Engineer: The target is the molybdopterin synthase subunit MoaD from Cytophaga, and the binder is a nanobody.

Target: MKVHVFAALKDVMPAALELNATDIRTIRELKETLLLTYPDAVTLLNACRFSSEKEILPLEKEITDYENIFVIPPSSGG

Starting design: QVQLVESGGGLVQAGGSLRLSCAASGRTFSRLSTAWFRQAPGKEREFVAAVRNDGSTYYADSVKGRFTISRDNAKNTVFLQMNSLKPEDTAVYYCAAVSILSRGPTRPVTLYWGQGTQVTVSS

Modelled complex:
């Protein structure tokens, strides 16, 4: 599974990550993994939305079949 | 593999203090980034604080100035000192850890969770 980040997130974490983690089943668990891995990004990550190629994904969404997840910071400052 | 066991939860009056402990088993504790998360009834689990293996600390805005995370690598233990507790801090507190062995294009990440300890803050 590849995780793509945008905008200010690229300043505090790699722009793309390929995670091989069998314990990540939901978007919530993915977010928790990123928060723990890149704690410098906590404020930004807490404001981000997660998306597939087609739609915004809620935290409870299971991600077992997604190849790509996009982490989208808020559209304007602050 | 790593096992995490939390302790130190309980009932405390608002304004009081508690100290949570997370004992880690396994030989790789010094390589882990560790954190506390919490989950209140009917709410999503939220980040509370993290401490990296280099000693850097990070806090959620809601606890900054009141909570202090620390670790003792000799005892394989992570602590969360919680001061000025509020009823809003009532939650199950989880210790979490992630293995940071990522070099190269694939980053194998293993997430470990404890079973949680209840903290209840009464008014």
């Amino acid at each position: 599974m590849k995780v793509h980040v945008f905008a200010a997130l690229k300043d505090v974490m790699p722009a793309a990550l390929e995670l091989n983690a069998t314990d990540i089943r939901t978007i919530r668990e993915l977010k928790e993994t990123l928060l723990l891995t890149y704690p410098d990004a906590v404020t930004l990550l807490n404001a981000c939305r997660f998306s597939s190629e087609k739609e915004i994904l809620p935290l409870e969404k299971e991600i077992t079949d997604y190849e790509n997840i996009f982490v989208i910071p808020p559209s304007s400052g602050g | 593999q790593v096992q995490l066991v939390e302790s130190g939860g309980g009932l405390v009056q608002a304004g009081g203090s508690l100290r949570l402990s997370c004992a880690a088993s396994g030989r790789t504790f010094s390589r882990l980034s560790t954190a506390w998360f919490r989950q209140a009834p009917g709410k999503e689990r939220e980040f509370v604080a993290a401490v990296r293996n280099d000693g850097s600390t990070y806090y959620a805005d809601s606890v900054k100035g009141r909570f202090t995370i620390s670790r003792d690598n000799a005892k394989n233990t992570v602590f969360l000192q919680m001061n000025s507790l509020k009823p809003e801090d009532t939650a199950v507190y989880y210790c979490a850890a992630v293995s940071i062995l990522s070099r190269g294009p694939t980053r194998p990440v293993t997430l470990y969770w404890g079973q949680g300890t209840q903290v209840t803050v009464s008014s």

How does it sit?

Analyst: All structures and binding effects here are computed, not measured. Numbering is sequential along each chain, not an antibody scheme. The binder's Glu44 and Arg45 form salt bridges with the target's Arg28 and Glu32. Its Ala35, Phe37, Phe47, Val98 and Trp113 cover a target patch of Glu32, Leu35, Leu36 and Val42. From CDR2, Ala50 and Tyr58 meet the target's Pro39, with Tyr58 also reaching Asp40.

Engineer: What about mutating the binder's alanine 35 to isoleucine and proline 105 to lysine?

Analyst: That is a predicted loss. Ala35 lies against the target's Leu36, while Pro105 has no stable partner. Isoleucine may crowd the leucine, but the candidate cannot be placed reliably, so the cause is uncertain.

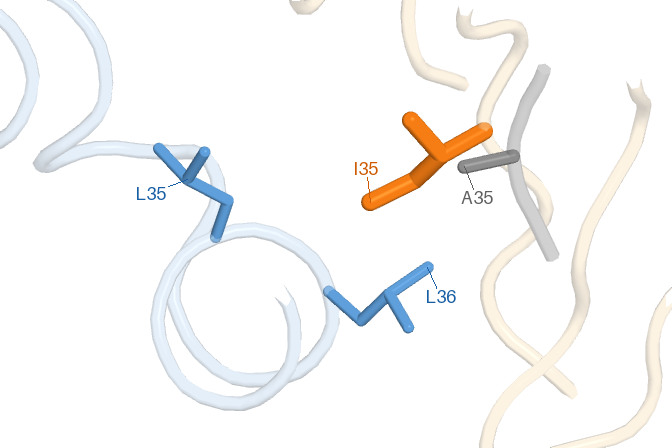
Alanine 35 to isoleucine beside target Leu35 and Leu36, with old side chains gray, new ones orange and target residues blue. These views use one predicted model apiece and draw its polar contacts as dashes; some don't hold up in repeat predictions, and the text doesn't count them.

Engineer: Serine 33 to asparagine, with leucine 111 to aspartate?

Analyst: A large predicted gain, and this becomes the running best. Ser33 only grazes the target's Leu36, whereas the longer Asn33 hydrogen-bonds to the backbone of Leu36 and Thr37. Leu111 brushes the target loosely, but Asp111 settles against its Thr33 and Leu36 and hydrogen-bonds to Thr33. Both mutations replace glancing contacts with directional ones, so either could be responsible.

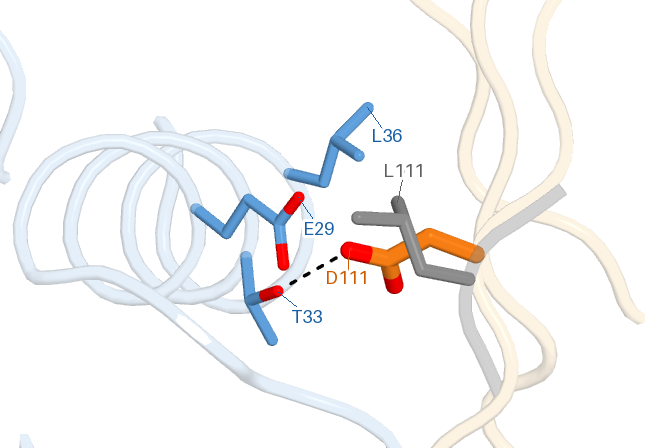
Leucine 111 to aspartate, with target Glu29, Thr33 and Leu36.

Engineer: Tyrosine 59 to aspartate and alanine 97 to methionine?

Analyst: The predicted effect is strongly negative. Position 59 gives up a faint touch on the target's Val42, and Met97 engages its Leu36 no more than alanine does. The binder's Asn33 and Phe37 also lose their hold on Leu36, suggesting a disturbed fit.

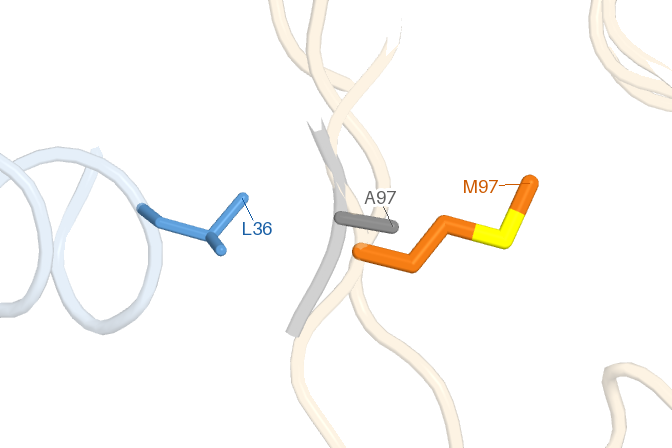
Alanine 97 to methionine near target Leu36.

Engineer: Arginine 52 to lysine, proline 108 to leucine and threonine 110 to proline?

Analyst: This is a better predicted binder, and all three carry forward. Unlike the unengaged Pro108, Leu108 nestles among the target's Leu17, Leu19, Thr33 and Leu34. Its backbone hydrogen-bonds to that of target Glu18, as does the binder's Thr106. Pro110 closes on the target's Asp23, and Lys52 keeps arginine's contact with Pro39. Burying a leucine beside a strand edge plausibly helps, though it is not isolated.

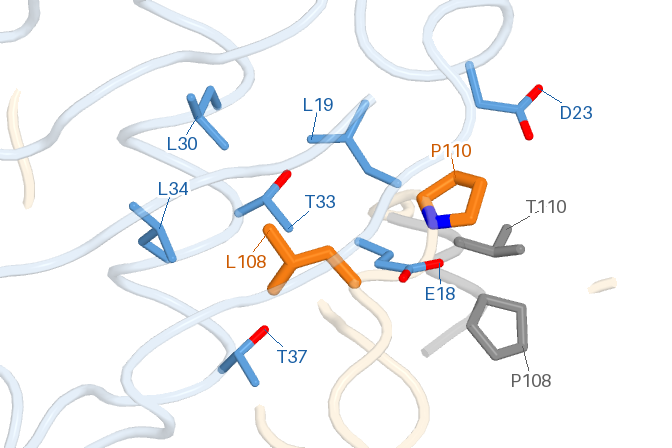
Proline 108 to leucine and threonine 110 to proline near target Glu18, Leu19, Asp23 and Leu34, with the old binder laid onto the new pose.

Engineer: Leucine 101 to proline and valine 109 to glycine?

Analyst: Another predicted gain, giving a new running best. Position 101 has no lasting contact either way, and Gly109, like valine, only skims the target's Ile24 and Thr33. However, the binder's Leu108 trades target Leu19 for Val3, and Asp111 gains a backbone hydrogen bond to target Asp23 as Pro110 lets go. The mutations may work by reshaping CDR3.

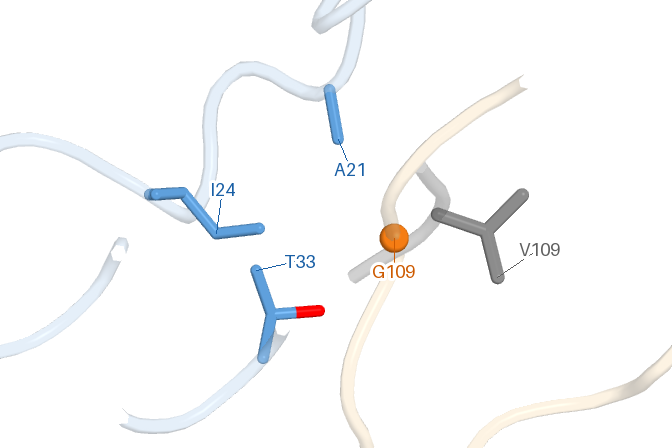
Valine 109 to glycine, with target Ala21, Ile24 and Thr33.

Engineer: Alanine 50 to threonine, alanine 97 to valine and leucine 108 to tyrosine?

Analyst: A large predicted loss. Ala50 sits on the target's Pro39, Ala97 grazes its Leu36, and Leu108 fills the hydrophobic pocket by its Val3. Each replacement is bulkier and might not fit, but no trustworthy pose emerges to show which.

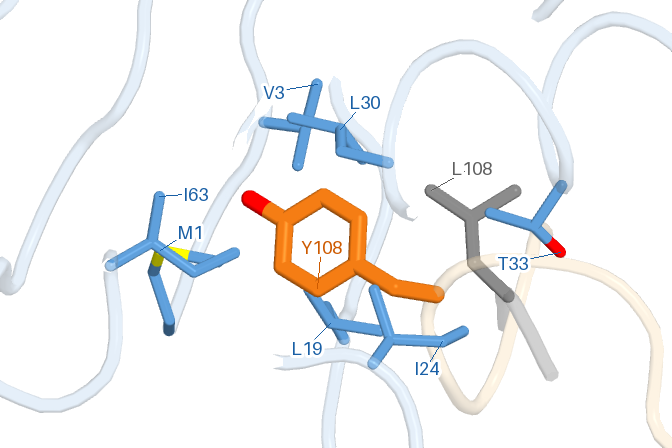
Leucine 108 to tyrosine near target Val3, Leu19 and Leu30, with the variant laid onto the earlier design's pose.

Engineer: Alanine 97 to methionine, now with isoleucine 100 to glutamine?

Analyst: The candidate is a poorer predicted binder. Ile100 rests on the target's Thr37, whereas polar Gln100 only brushes Thr37 and Tyr38. Met97 adds no contact, and the binder's Leu108 slips from target Val3.

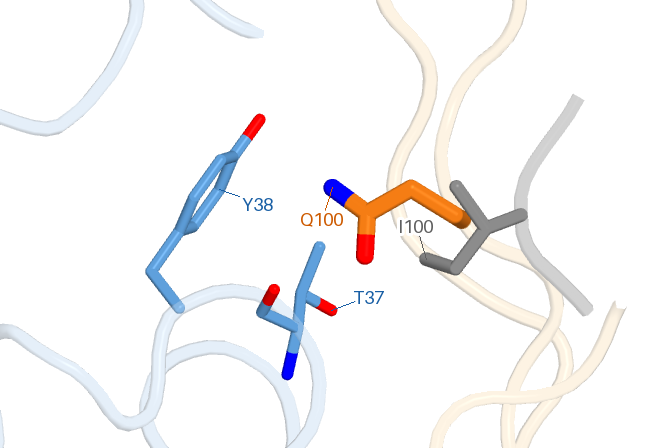
Isoleucine 100 to glutamine beside target Thr37 and Tyr38.

Engineer: Tyrosine 58 to isoleucine and threonine 106 to lysine?

Analyst: The predicted effect is about neutral, so the running best stays. Ile58 still covers the target's Pro39 and Asp40. Lys106 keeps the bond to target Glu18, which uses only backbone atoms. A new salt bridge from the binder's Lys52 to Asp40 brings no evident net benefit.

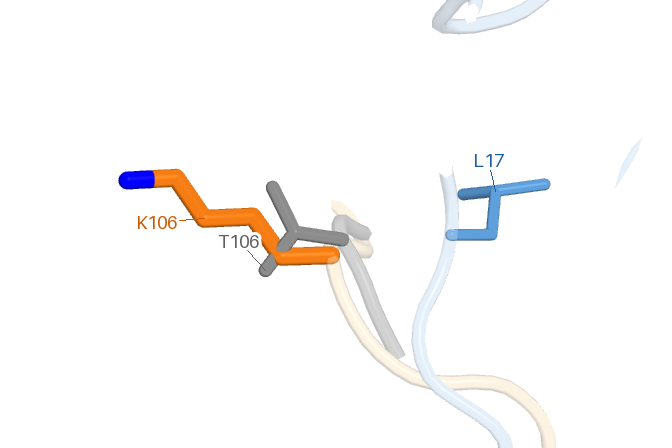
Threonine 106 to lysine near target Leu17.

Engineer: Lysine 52 to glycine, tyrosine 58 to lysine and alanine 97 to tyrosine?

Analyst: The predicted loss is large, and the binding pose is uncertain. Lys52 and Tyr58 both cover the target's Pro39, so altering them may strip that cover. A bulky ring at 97, where alanine grazes target Leu36, could also be responsible.

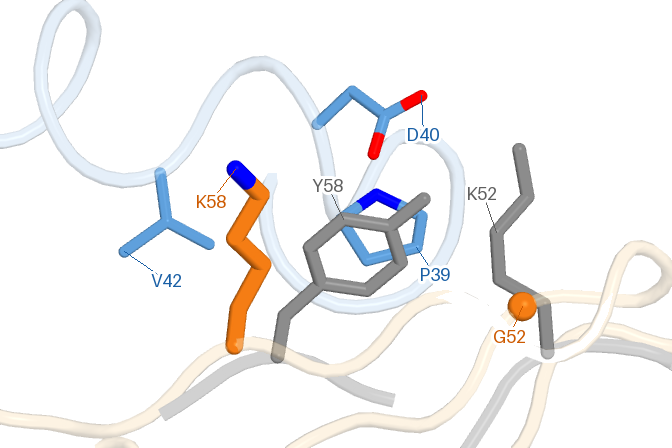
Tyrosine 58 to lysine and lysine 52 to glycine, with target Pro39, Asp40 and Val42.

Engineer: Tyrosine 58 to arginine, arginine 107 to asparagine and leucine 108 to isoleucine?

Analyst: The predicted effect is negative, although the binder's Arg58 and Lys52 both form salt bridges with target Asp40. Position 107 remains peripheral. Ile108 reaches the target's Leu19 but loses Val3, Thr33 and Leu34, and the binder's Asp111 loosens too. Branching near the backbone may suit this pocket less well.

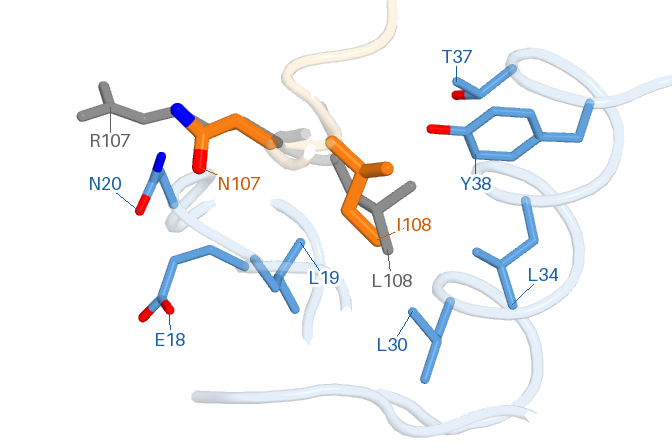
Leucine 108 to isoleucine and arginine 107 to asparagine, with target Glu18, Leu19, Leu34 and Thr37.

Engineer: Threonine 106 to lysine, with aspartate 111 to leucine?

Analyst: It makes a poorer predicted binder. Lys106 keeps its bond to target Glu18 and adds contact with Pro14. Leu111 avoids aspartate's like-charge approach to the target's Asp23, but turns to Ile24 and forfeits the hydrogen bond to Thr33. Since Lys106 appears in the neutral candidate, position 111 is the likelier cause.

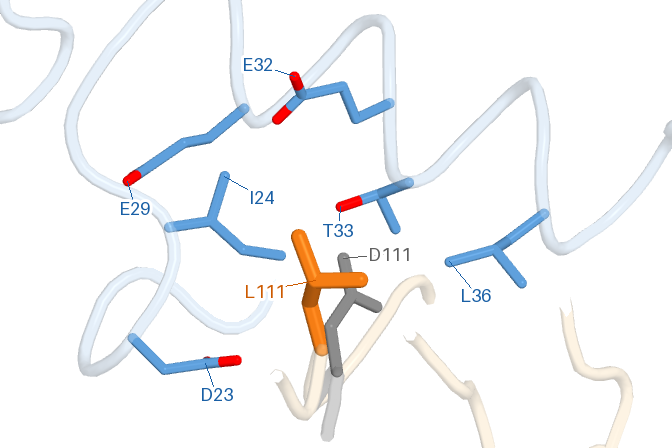
Aspartate 111 to leucine, with target Asp23, Ile24, Thr33 and Leu36.

Engineer: Alanine 96 to leucine and aspartate 111 to proline?

Analyst: That brings a large predicted loss. Leu96 meets the target's Leu36 as alanine does. Pro111, lacking both a carboxylate and a backbone NH, lies against target Ile24 without the bonds to Thr33 and Asp23. The binder's Phe37 and Phe47 also lose contact with target Leu36 and Leu35, respectively.

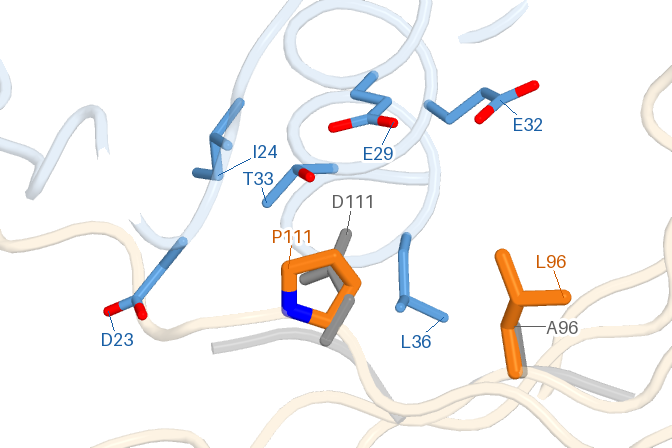
Aspartate 111 to proline and alanine 96 to leucine, with target Asp23, Ile24, Thr33 and Leu36.

Engineer: Alanine 96 to serine and glycine 109 to alanine?

Analyst: The predicted effect is negative. Ser96 still touches the target's Leu36, and Ala109 skims its surface much as glycine does. But the binder's Leu108 returns from target Val3 to Leu19, and Asp111 loses its bond to target Asp23. This resembles the arrangement with valine at 109, suggesting that glycine permits a more favorable loop shape.

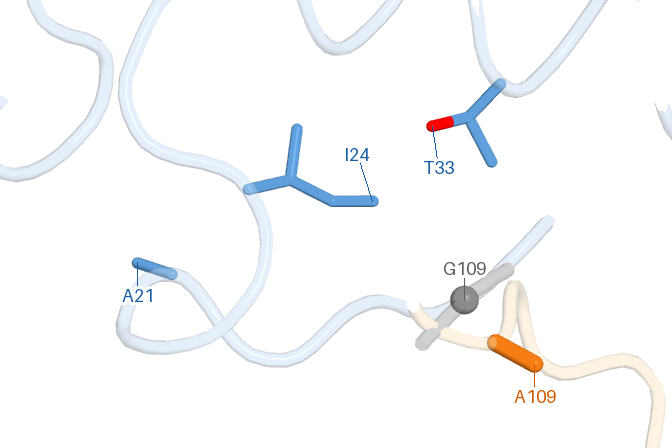
Glycine 109 to alanine near target Ala21, Ile24 and Thr33.

Engineer: Alanine 50 to lysine, proline 105 to valine and aspartate 111 to threonine?

Analyst: This is a much poorer predicted binder. Lys50 gains a hydrogen bond to the backbone of target Leu35, but the binder's Phe37 and Phe47 lose that leucine. Val105 abandons proline's contacts with the target's Thr37 and Tyr38. Thr111 keeps only the hydrogen bond to target Thr33. The blame cannot be apportioned.

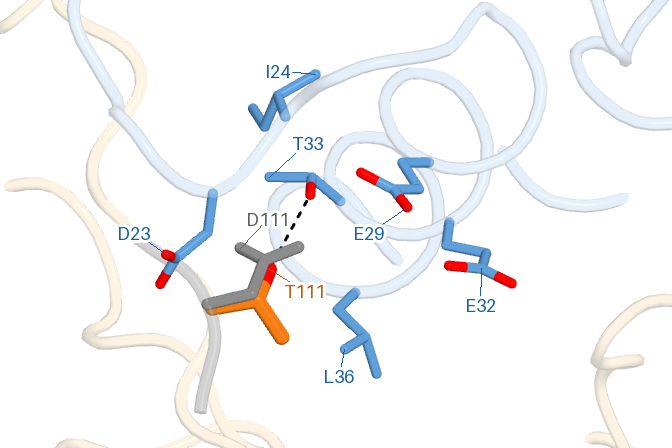
Aspartate 111 to threonine, with target Asp23, Thr33 and Leu36.

Engineer: Leucine 108 to isoleucine together with aspartate 111 to leucine?

Analyst: The pair gives a predicted loss. Ile108 adds a backbone bond to the target's Asn20, yet again misses Val3. Leu111 lies against target Glu29, without aspartate's hydrogen bonds. The binder's Phe47 also lifts off target Leu35 and Pro39.

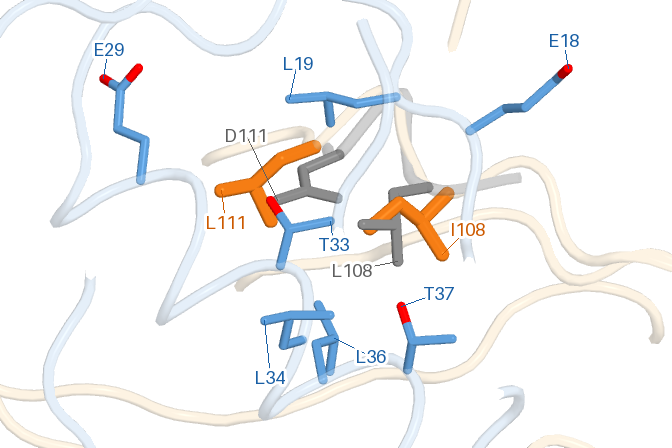
Leucine 108 to isoleucine and aspartate 111 to leucine, with target Glu18, Leu19, Glu29 and Thr33.

Engineer: Isoleucine 100 to leucine and arginine 107 to leucine?

Analyst: Here the predicted effect is strongly negative. Leu100 holds the target's Thr37 more loosely. Arg107 only grazes target Glu18, but Leu107 pairs with its backbone and moves in against Leu19, Thr33, Leu34 and Thr37, while the binder's Leu108 loses target Val3 and Leu17. The neighboring leucine seems to compete for the pocket, shifting the loop's register.

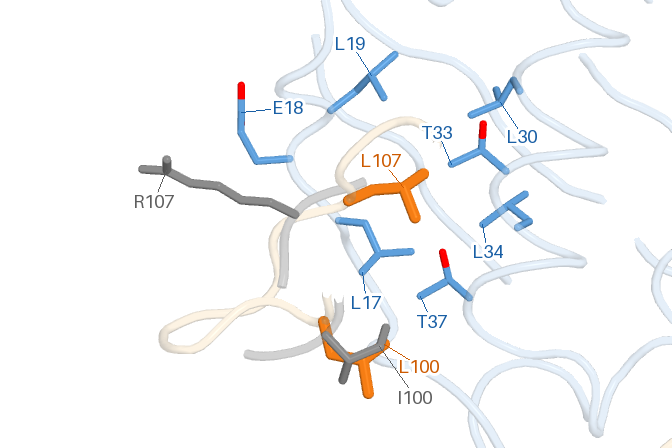
Arginine 107 to leucine and isoleucine 100 to leucine, with target Leu17, Glu18, Leu19 and Thr37.

Engineer: Alanine 97 to serine and leucine 108 to threonine?

Analyst: The result is a large predicted loss. Ser97 stays marginal to the target's Leu36. Thr108 contacts only target Leu19, giving up leucine's pocket contacts and the backbone bond to Glu18. It is probably too short and polar for this site.

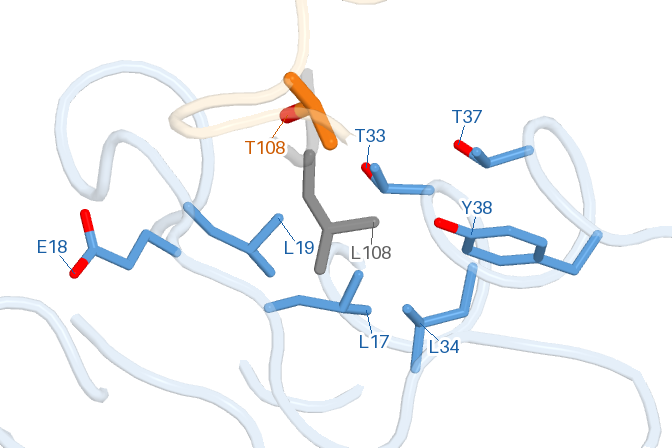
Leucine 108 to threonine, with target Leu17, Glu18, Leu19 and Leu34.

Engineer: Which design is best overall?

Analyst: The one carrying Asn33, Lys52, Pro101, Leu108, Gly109, Pro110 and Asp111. It is a far better predicted binder than the start, with a confidently modelled interface.

Final design: QVQLVESGGGLVQAGGSLRLSCAASGRTFSRLNTAWFRQAPGKEREFVAAVKNDGSTYYADSVKGRFTISRDNAKNTVFLQMNSLKPEDTAVYYCAAVSIPSRGPTRLGPDYWGQGTQVTVSS

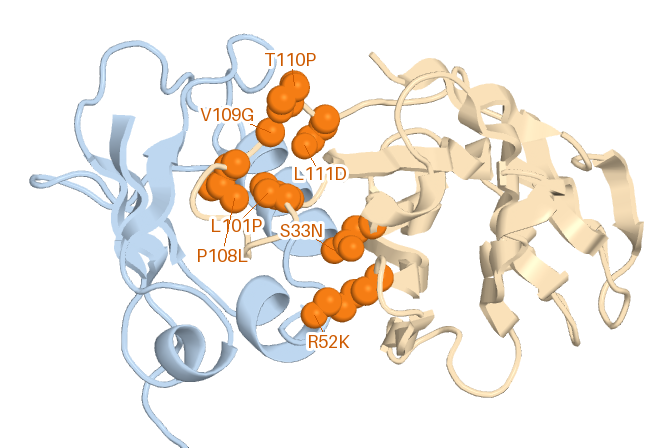
The whole final complex, with the target pale blue, the binder pale orange and side chains that differ from the start as orange spheres.

Engineer: What does this target want from a binder?

Analyst: The predictions favor binder phenylalanines at 37 and 47 over the target's Leu35 and Leu36, flanked by the salt bridges from Glu44 and Arg45. They favor binder Asn33 and Asp111 as hydrogen-bonding partners for the target helix, and a hydrophobic side chain at 58 over target Pro39. In CDR3, they favor Leu108 in the pocket by target Val3, backbone pairing with target Glu18, glycine at 109, and Ile100 and Pro105 against target Thr37.

Though mutations come in groups, the predictions argue against replacing the binder's alanines at 35, 50, 96 and 97, swapping out Leu108 or Asp111, or putting a competing leucine at 107. Extra salt bridges to target Asp40 do not appear to offset lost packing.